Side-chain requirements of a minibinder for an actinomycete SMP-30/gluconolactonase/LRE family protein

This site on an SMP-30/gluconolactonase/LRE family protein from Actinomycetes presents a mixed chemical problem. Hydrophobic side chains lie near aspartates, whose charge is costly to bury without a partner, while exposed backbone and an arginine-rich segment offer further polar groups. A 69-residue minibinder approaches this surface with a helix and a small sheet. All structures and effects on binding described here are computed, not measured, and may be mistaken.

Target sequence: MYRPAGLSLRNRSRRREFDHPPSRRPDRHGRRGPDIPNGIAISGDGRTLVVAESFRAPRTRLTAFTVTDDGALTDQRVFAEFGSTDTESIDGIGIDSEGAVWAAFPWIGEFRRVREGGEVTDVIRIEPDAAYPDGGTFAVDAILGGPEMRTLYLLISDTSPERLVNGFDTTGRIEAIEVEVAGIRD

Starting binder sequence: MIDINDPEKYRLFMKKYRIIEREALKIALELAMKDGGDYIVTIEEFFEEDGKYIADVKIGDEEWEFIFN

Co-folded model of the target and the binder:
Amino acid sequence: MYRPAGLSLRNRSRRREFDHPPSRRPDRHGRRGPDIPNGIAISGDGRTLVVAESFRAPRTRLTAFTVTDDGALTDQRVFAEFGSTDTESIDGIGIDSEGAVWAAFPWIGEFRRVREGGEVTDVIRIEPDAAYPDGGTFAVDAILGGPEMRTLYLLISDTSPERLVNGFDTTGRIEAIEVEVAGIRD
Amino acid sequence: MIDINDPEKYRLFMKKYRIIEREALKIALELAMKDGGDYIVTIEEFFEEDGKYIADVKIGDEEWEFIFN
Repeated sequence: MYRPAGLSLRNRSRRREFDHPPSRRPDRHGRRGPDIPNGIAISGDGRTLVVAESFRAPRTRLTAFTVTDDGALTDQRVFAEFGSTDTESIDGIGIDSEGAVWAAFPWIGEFRRVREGGEVTDVIRIEPDAAYPDGGTFAVDAILGGPEMRTLYLLISDTSPERLVNGFDTTGRIEAIEVEVAGIRD
Repeated sequence: MIDINDPEKYRLFMKKYRIIEREALKIALELAMKDGGDYIVTIEEFFEEDGKYIADVKIGDEEWEFIFN
């Protein structure tokens, strides 16, 4: 997991009970880098890489590559296609042990499990936060984890950028559901 | 504040916002996975100053500062 270049972060809350040595903690939690695009996943055997492509294309797609023994990408192919990048754009993705992809569709507030070839086997729709009934709810990422790798964590934003530019807070949350097909352990 | 009527500045603003939001949510996820708690991410401010994008972010009860050069 890569942190974007130029991003730094600091936890300002952890300090203060003793000024020394915890009060001057180095920024050990500084960098965690998601890559760009956020939607990259690798199959359990390491031989298939799937990438969400919502940039520059008229339609959103998941693109698959074969990963060779020396790490090169070959055999580029369409994993699945979706609608317009204006509506069915994809943000984060995760791949499970059967090679299906959970994809987050931010603008429509959905997470879909998609097999190579385009079959959608499951759809999870997010309910808007009641505190923001007119605000957007965006699907950000879907991550498989938990002790058996069967917990699908849904990273959700209940906000609009217009709220930020008008001086209001925005929020994000995590929901979790149990799924039948496990993810992939490191 | 970023002028949302300038399309290029708005696009850059949105790009930085989405990156910060995802990073904050991933930190919240790591914390939730460790202790089973519910972690709400709040982006309290996001602004540009001297060519840097700065966000004040609350993750659960913790205050964070994100700086994007």

Each design is compared with the reference, the best binder up to that point, beginning with the starting sequence. Mutations are always in the binder, and residues of the target are identified as such.

Design 1 has isoleucine in place of Thr42 and valine in place of Ile67. Predicted binding is improved, and this becomes the reference. Both strand positions keep their contacts, 42 against target Asp169 and 67 through backbone hydrogen bonding with target Ser8. The binder's Arg22 trades a salt bridge with target Asp91 for a hydrogen bond to the backbone of target Pro37. These contacts do not clearly explain the gain.

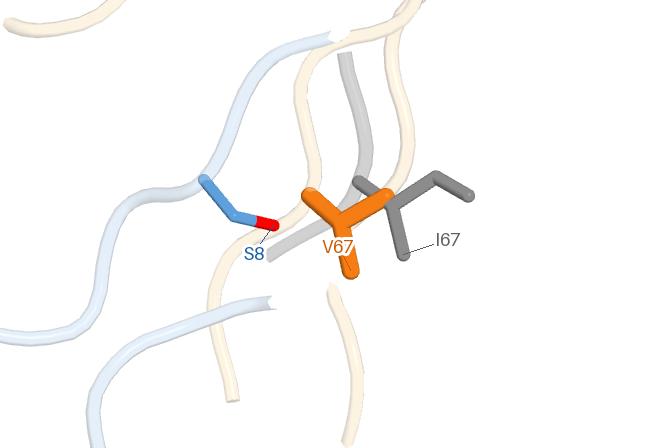
Valine in place of Ile67 beside target Ser8, with the old side chain gray, the new one orange and the target blue. Each close-up shows one of several predicted models, with close polar atoms joined by dashes; the text goes by what most predictions agree on, which may be fewer bonds.

In design 2, valine in place of Phe13 and tyrosine in place of Phe66 are together predicted to be harmful. Helix position 13 loses a faint contact with target Leu164. On the third strand, Phe66 lies against target Leu7 and Leu9, whereas tyrosine retains only Leu9. A hydroxyl may suit this hydrophobic surface poorly, although either mutation could be responsible.

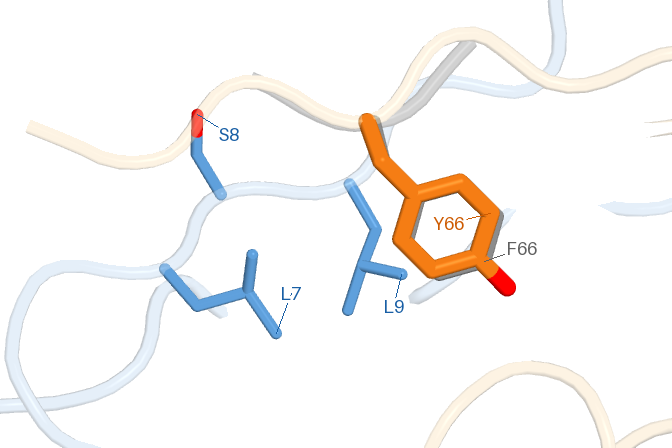
Tyrosine in place of Phe66, with target Leu7, Ser8 and Leu9.

Design 3 combines glycine in place of Met1, serine in place of Arg22 and phenylalanine in place of Asp56, and is far inferior by the score. Ser22 stays against target Val140 and hydrogen-bonds to Asp141, while position 1 remains marginal. Phe56, on the second strand, meets target Leu7, Arg10 and Arg12, where aspartate has no stable contact. The binder shifts, and its Leu25 and Leu29 lose target Val140 and Ile143, respectively. The new aromatic contacts may come at the expense of helix packing.

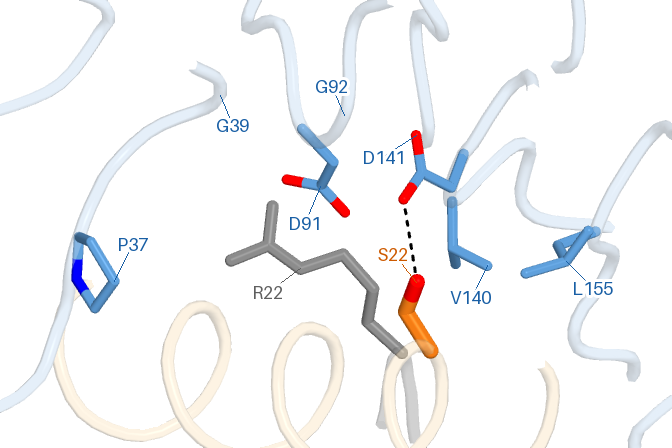
Serine in place of Arg22, with target Pro37, Asp91, Val140 and Asp141.

With leucine in place of Phe13 and proline in place of Arg18, design 4 shows greatly reduced predicted binding. No reliable bound arrangement emerges. The original residues only graze target Leu164 and Trp107, respectively, so lost contacts explain little. Proline lacks the amide hydrogen needed within a helix and may distort this one.

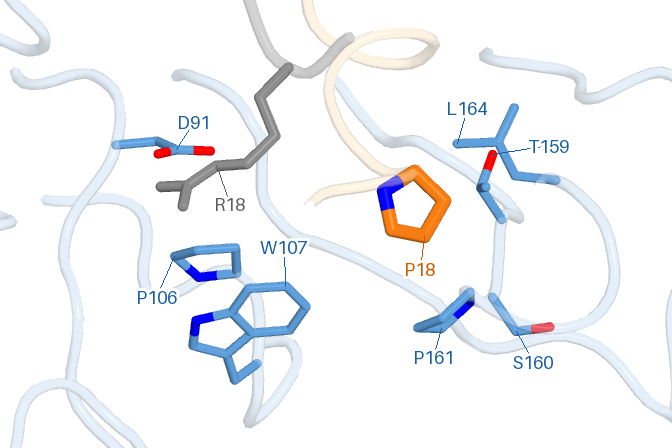
Proline in place of Arg18, laid onto the reference pose near target Asp91, Pro106 and Trp107.

Design 5, with valine in place of Lys16 and arginine in place of Glu65, is inferior by the score. Helix position 16 gives up only a light contact with target Ile36. Glu65, on the third strand, forms salt bridges with target Arg10 and Arg12 and pairs with the backbone of Arg10. Arg65 pairs instead with target Arg14 and Arg16 as the binder moves. Reversing the charge beside these arginines plausibly upsets the strand's register.

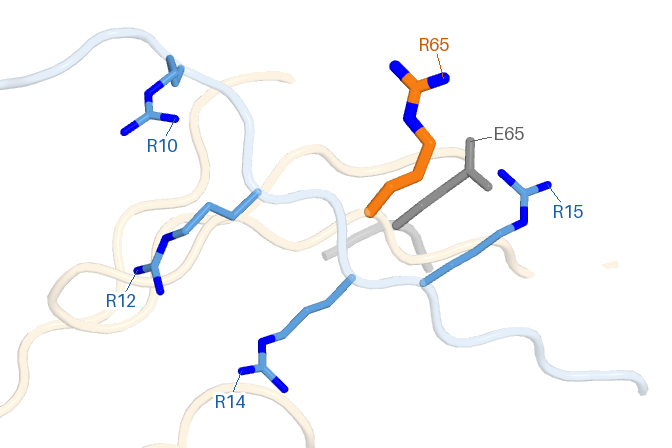
Arginine in place of Glu65, with target Arg10, Arg12, Arg14 and Arg15.

Valine in place of Ile19 and glutamine in place of Glu63 reduce predicted binding in design 6. In the helix, the shorter valine keeps target Pro4 but no longer reaches Ile36. Gln63 preserves the third strand's backbone bonds to target Arg12 and Ser13 but loses packing against Ser13. Thinner packing, or less negative charge near the arginines, could account for the result.

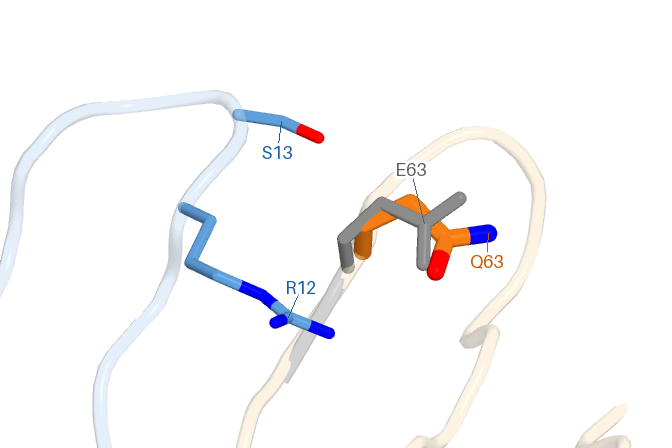
Glutamine in place of Glu63, with target Arg12 and Ser13.

Design 7 carries phenylalanine in place of Met1, alanine in place of Phe13 and glutamine in place of Leu29, a combination predicted to be harmful. Positions 1 and 13 lose slight contacts with target Leu164. Gln29, in the helix, keeps leucine's partners, target Ile143, Tyr153 and Ile174, and adds Leu155. An amide sheds water at a cost that such hydrophobic neighbors may not repay.

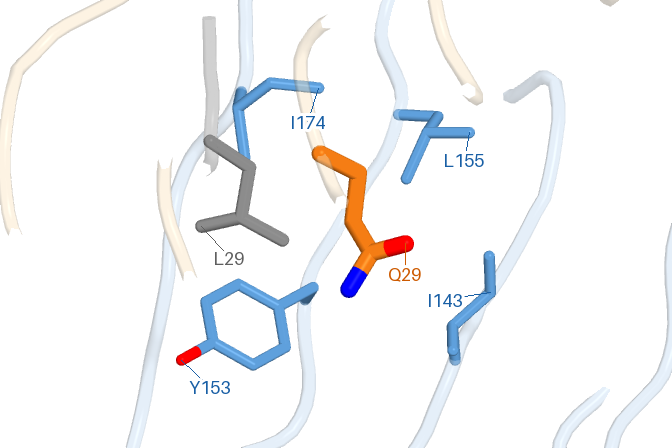
Glutamine in place of Leu29, with target Ile143, Tyr153, Leu155 and Ile174.

Design 8 introduces glycine in place of Met1, glutamate in place of Arg11 and methionine in place of Glu21. It is superior by the score and replaces the reference. Neither Gly1 nor Glu11 makes a lasting target contact. Within the helix, Glu21 hydrogen-bonds to target Ser157, whereas Met21 lies against target Thr171 and Gly172, and the binder's Tyr17 takes over the bond to Ser157. Removing a charge from the interface while keeping that hydroxyl paired may help, but no design isolates this mutation.

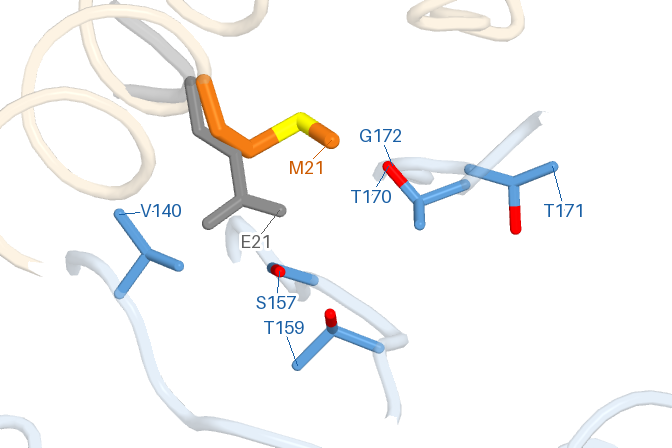
Methionine in place of Glu21, with target Ser157, Thr170, Thr171 and Gly172.

In design 9, lysine in place of Leu29 and isoleucine in place of Glu63 sharply reduce predicted binding. Lys29 brings a charge against target Ile143 and Tyr153 and loses Ile174. Ile63 retains backbone pairing with target Arg12 and Ser13 but loses a further hydrogen bond to Ser13, and the binder's Trp64 loses one to Arg12. Both helix packing and the strand's attachment appear to suffer.

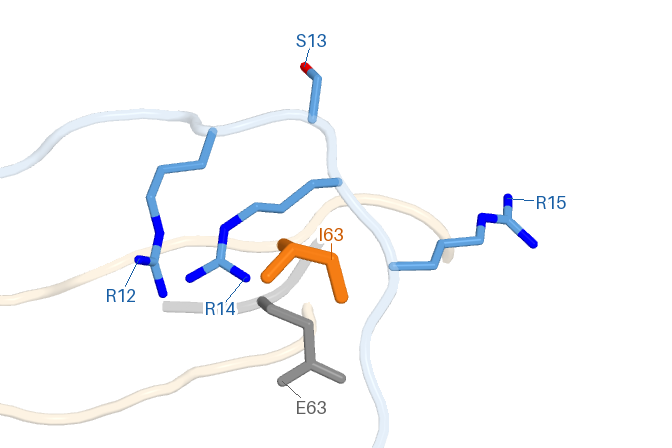
Isoleucine in place of Glu63, with target Arg12, Ser13, Arg14 and Arg15.

Arginine in place of Lys26 and phenylalanine in place of Val41 make design 10 far inferior by the score. Helix position 26 loses its contact with target Met1. Phe41, on the first strand, still pairs with and rests on target Gly172, but the binder shifts and its Met21 leaves target Thr171 and Gly172. The larger ring may crowd the space where helix and strand meet the target.

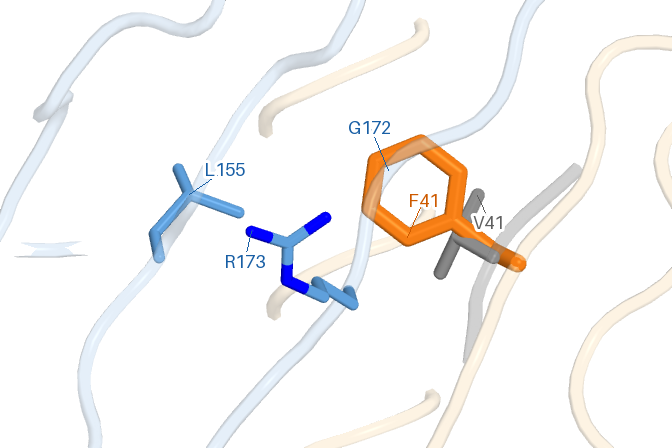
Phenylalanine in place of Val41, with the old binder laid onto the new pose near target Leu155, Gly172 and Arg173.

Design 11 has methionine in place of Ile2, valine in place of Ile20 and alanine in place of Leu25, and is predicted to bind far more weakly. It cannot be placed on the target with confidence. Ile2 and Ile20 merely brush target Val165 and Leu7, respectively, but Leu25 reaches from the helix to target Val140, Leu155, Gly172 and Arg173. Leaving that space unfilled is the likeliest cause.

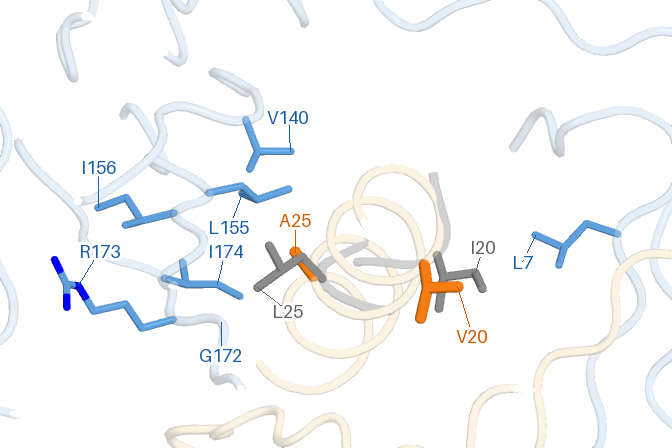
Alanine in place of Leu25 and valine in place of Ile20, laid onto the reference pose near target Leu7, Val140, Leu155 and Gly172.

Predicted binding is reduced in design 12, which has lysine in place of Tyr17, proline in place of Glu63 and leucine in place of Phe68. Lys17 hydrogen-bonds to target Thr170 but loses tyrosine's contacts with Ser157 and Thr159. Pro63 loses backbone pairing with target Arg12 and Ser13, consistent with its missing amide hydrogen. Position 68 moves from target Gly6 and Leu7 to Phe18 and His20, suggesting that the third strand's pairing is rearranged as the binder shifts.

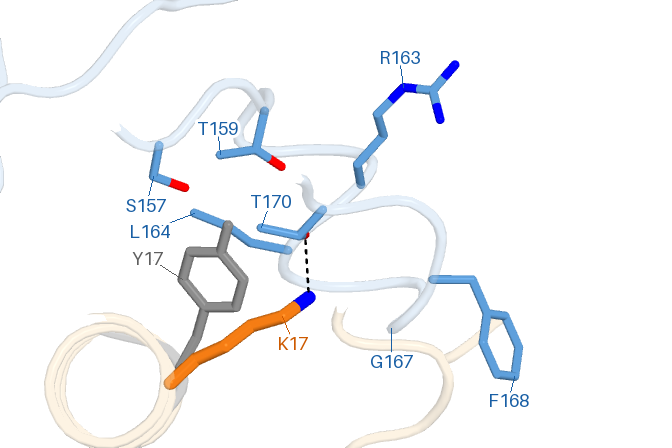
Lysine in place of Tyr17, with target Ser157, Thr159, Leu164 and Thr170.

In design 13, serine in place of Arg22 and serine in place of Ala32 improve predicted binding, and both enter the reference. Position 32 has no persistent target contact with either residue. Ser22 gives up arginine's contact with target Asn38 and salt bridge with Asp91, keeps Val140 and hydrogen-bonds to Asp141. The binder's Leu12 and Lys15 now meet target Phe55, so a smaller side chain may let the helix settle differently. Since Gly1 and Ser22 are both accommodated here, Phe56 becomes the main suspect in design 3, although the backgrounds differ.

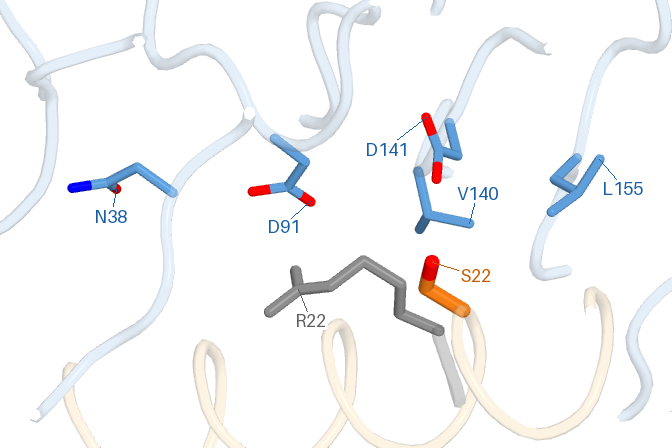
Serine in place of Arg22, with target Asn38, Asp91, Val140 and Asp141.

Tyrosine in place of Arg18 and tyrosine in place of Glu63, in design 14, are together predicted to be very harmful. In the current reference, Arg18 forms a salt bridge with target Asp91 and lies along Pro106, Trp107, Phe138 and Val140. Tyr18 keeps only the two aromatic partners and cannot balance the charge. Tyr63 loses backbone pairing with target Arg12 and Ser13, and the binder shifts. Either loss could be decisive.

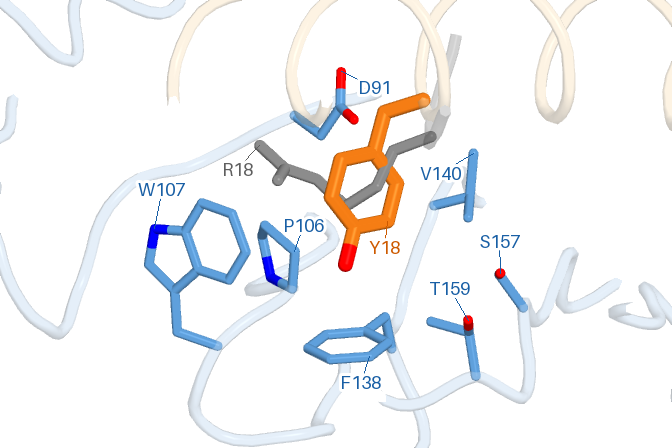
Tyrosine in place of Arg18, with target Asp91, Pro106, Trp107, Phe138 and Val140.

Design 15 combines arginine in place of Lys15, tryptophan in place of Met21 and methionine in place of Phe66, and predicted binding falls steeply. Despite its similar charge, Arg15 loses lysine's salt bridge with target Asp91 and packing against Ile36 and Phe55. Trp21 keeps methionine's partners and adds target Thr170, while Met66 leaves target Leu7 and Leu9. The added bulk at 21 apparently cannot offset these losses and might contribute to them.

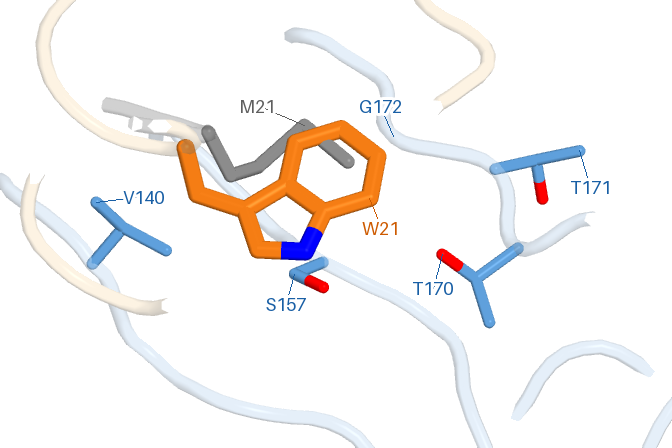
Tryptophan in place of Met21, with target Ser157, Thr170, Thr171 and Gly172.

With tyrosine in place of Met14 and tyrosine in place of Ile43, design 16 is far inferior by the score. Met14 extends from the helix to target Trp107, Pro161 and Leu164, whereas tyrosine contacts only Trp107. Tyr43 preserves the first strand's backbone pairing with target Thr170 and adds packing there. The binder nevertheless shifts, separating its Lys15 from target Asp91 and bringing its Lys52 near the like charge of target Arg15. The rigid rings may fit less well than the aliphatic chains.

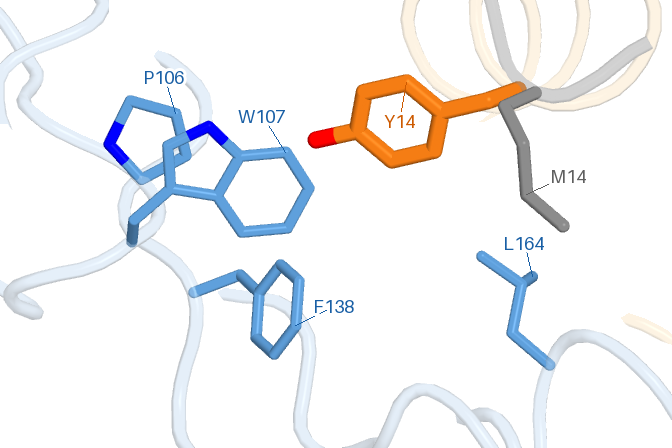
Tyrosine in place of Met14, with the old binder laid onto the new pose near target Pro106, Trp107, Phe138 and Leu164.

Design 17 has glutamate in place of Lys15, lysine in place of Leu29 and alanine in place of Val41. Predicted binding is greatly reduced, and no dependable complex is obtained. Judged from the reference, Glu15 would face the like charge of target Asp91, and Lys29 would again put a charge among hydrophobic residues. Alanine could still pair with the backbone of target Gly172, but favors a strand less than valine does.

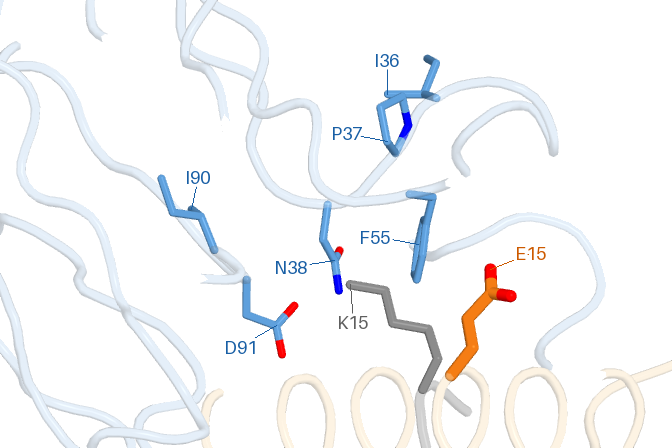
Glutamate in place of Lys15, with target Ile36, Phe55 and Asp91.

The best binder overall is design 13, which is far superior to the start by the score and has a confidently predicted interface. It carries Ile42 and Val67 from design 1, Gly1, Glu11 and Met21 from design 8, and its own Ser22 and Ser32.

Final binder sequence: GIDINDPEKYELFMKKYRIIMSEALKIALELSMKDGGDYIVIIEEFFEEDGKYIADVKIGDEEWEFVFN

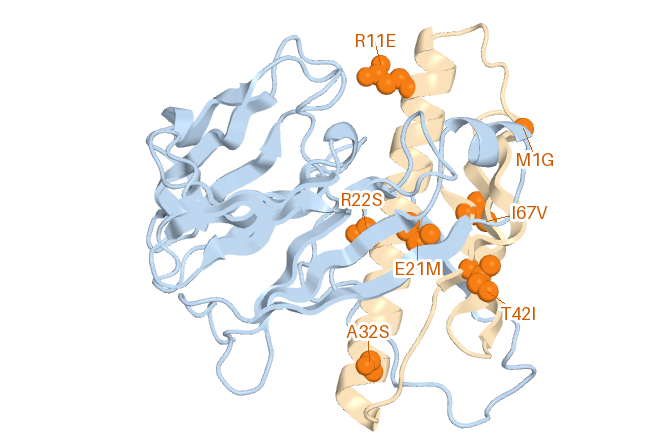
The final complex, with the target pale blue, the binder pale orange and side chains that differ from the start as orange spheres.

Because every design changes several residues, the preferences at single positions remain inferences. Along the binder's helix, the predictions favor leucines at 25 and 29 against the target patch of Ile143, Tyr153, Leu155 and Ile174, and flexible methionines at 14 and 21 against target Trp107 and Gly172, respectively. They favor Lys15 and Arg18 opposite target Asp91, a small hydrogen-bonding residue at 22 beside target Asp141, and Tyr17 bonded to target Ser157.

In the binder's sheet, the predictions favor backbone pairing of Val41 and Ile43 with target Gly172 and Thr170, and of the third strand with the target segment from Gly6 to Ser13. That strand does best with glutamates at 63 and 65 near the arginines and phenylalanines at 66 and 68 against target Leu7. The features to avoid, by these predictions, are proline in the helix or paired strand, polar residues at 29, a shortened side chain at 25, charge reversal at 15 or 65, and aromatic rings at 14, 41 or 56.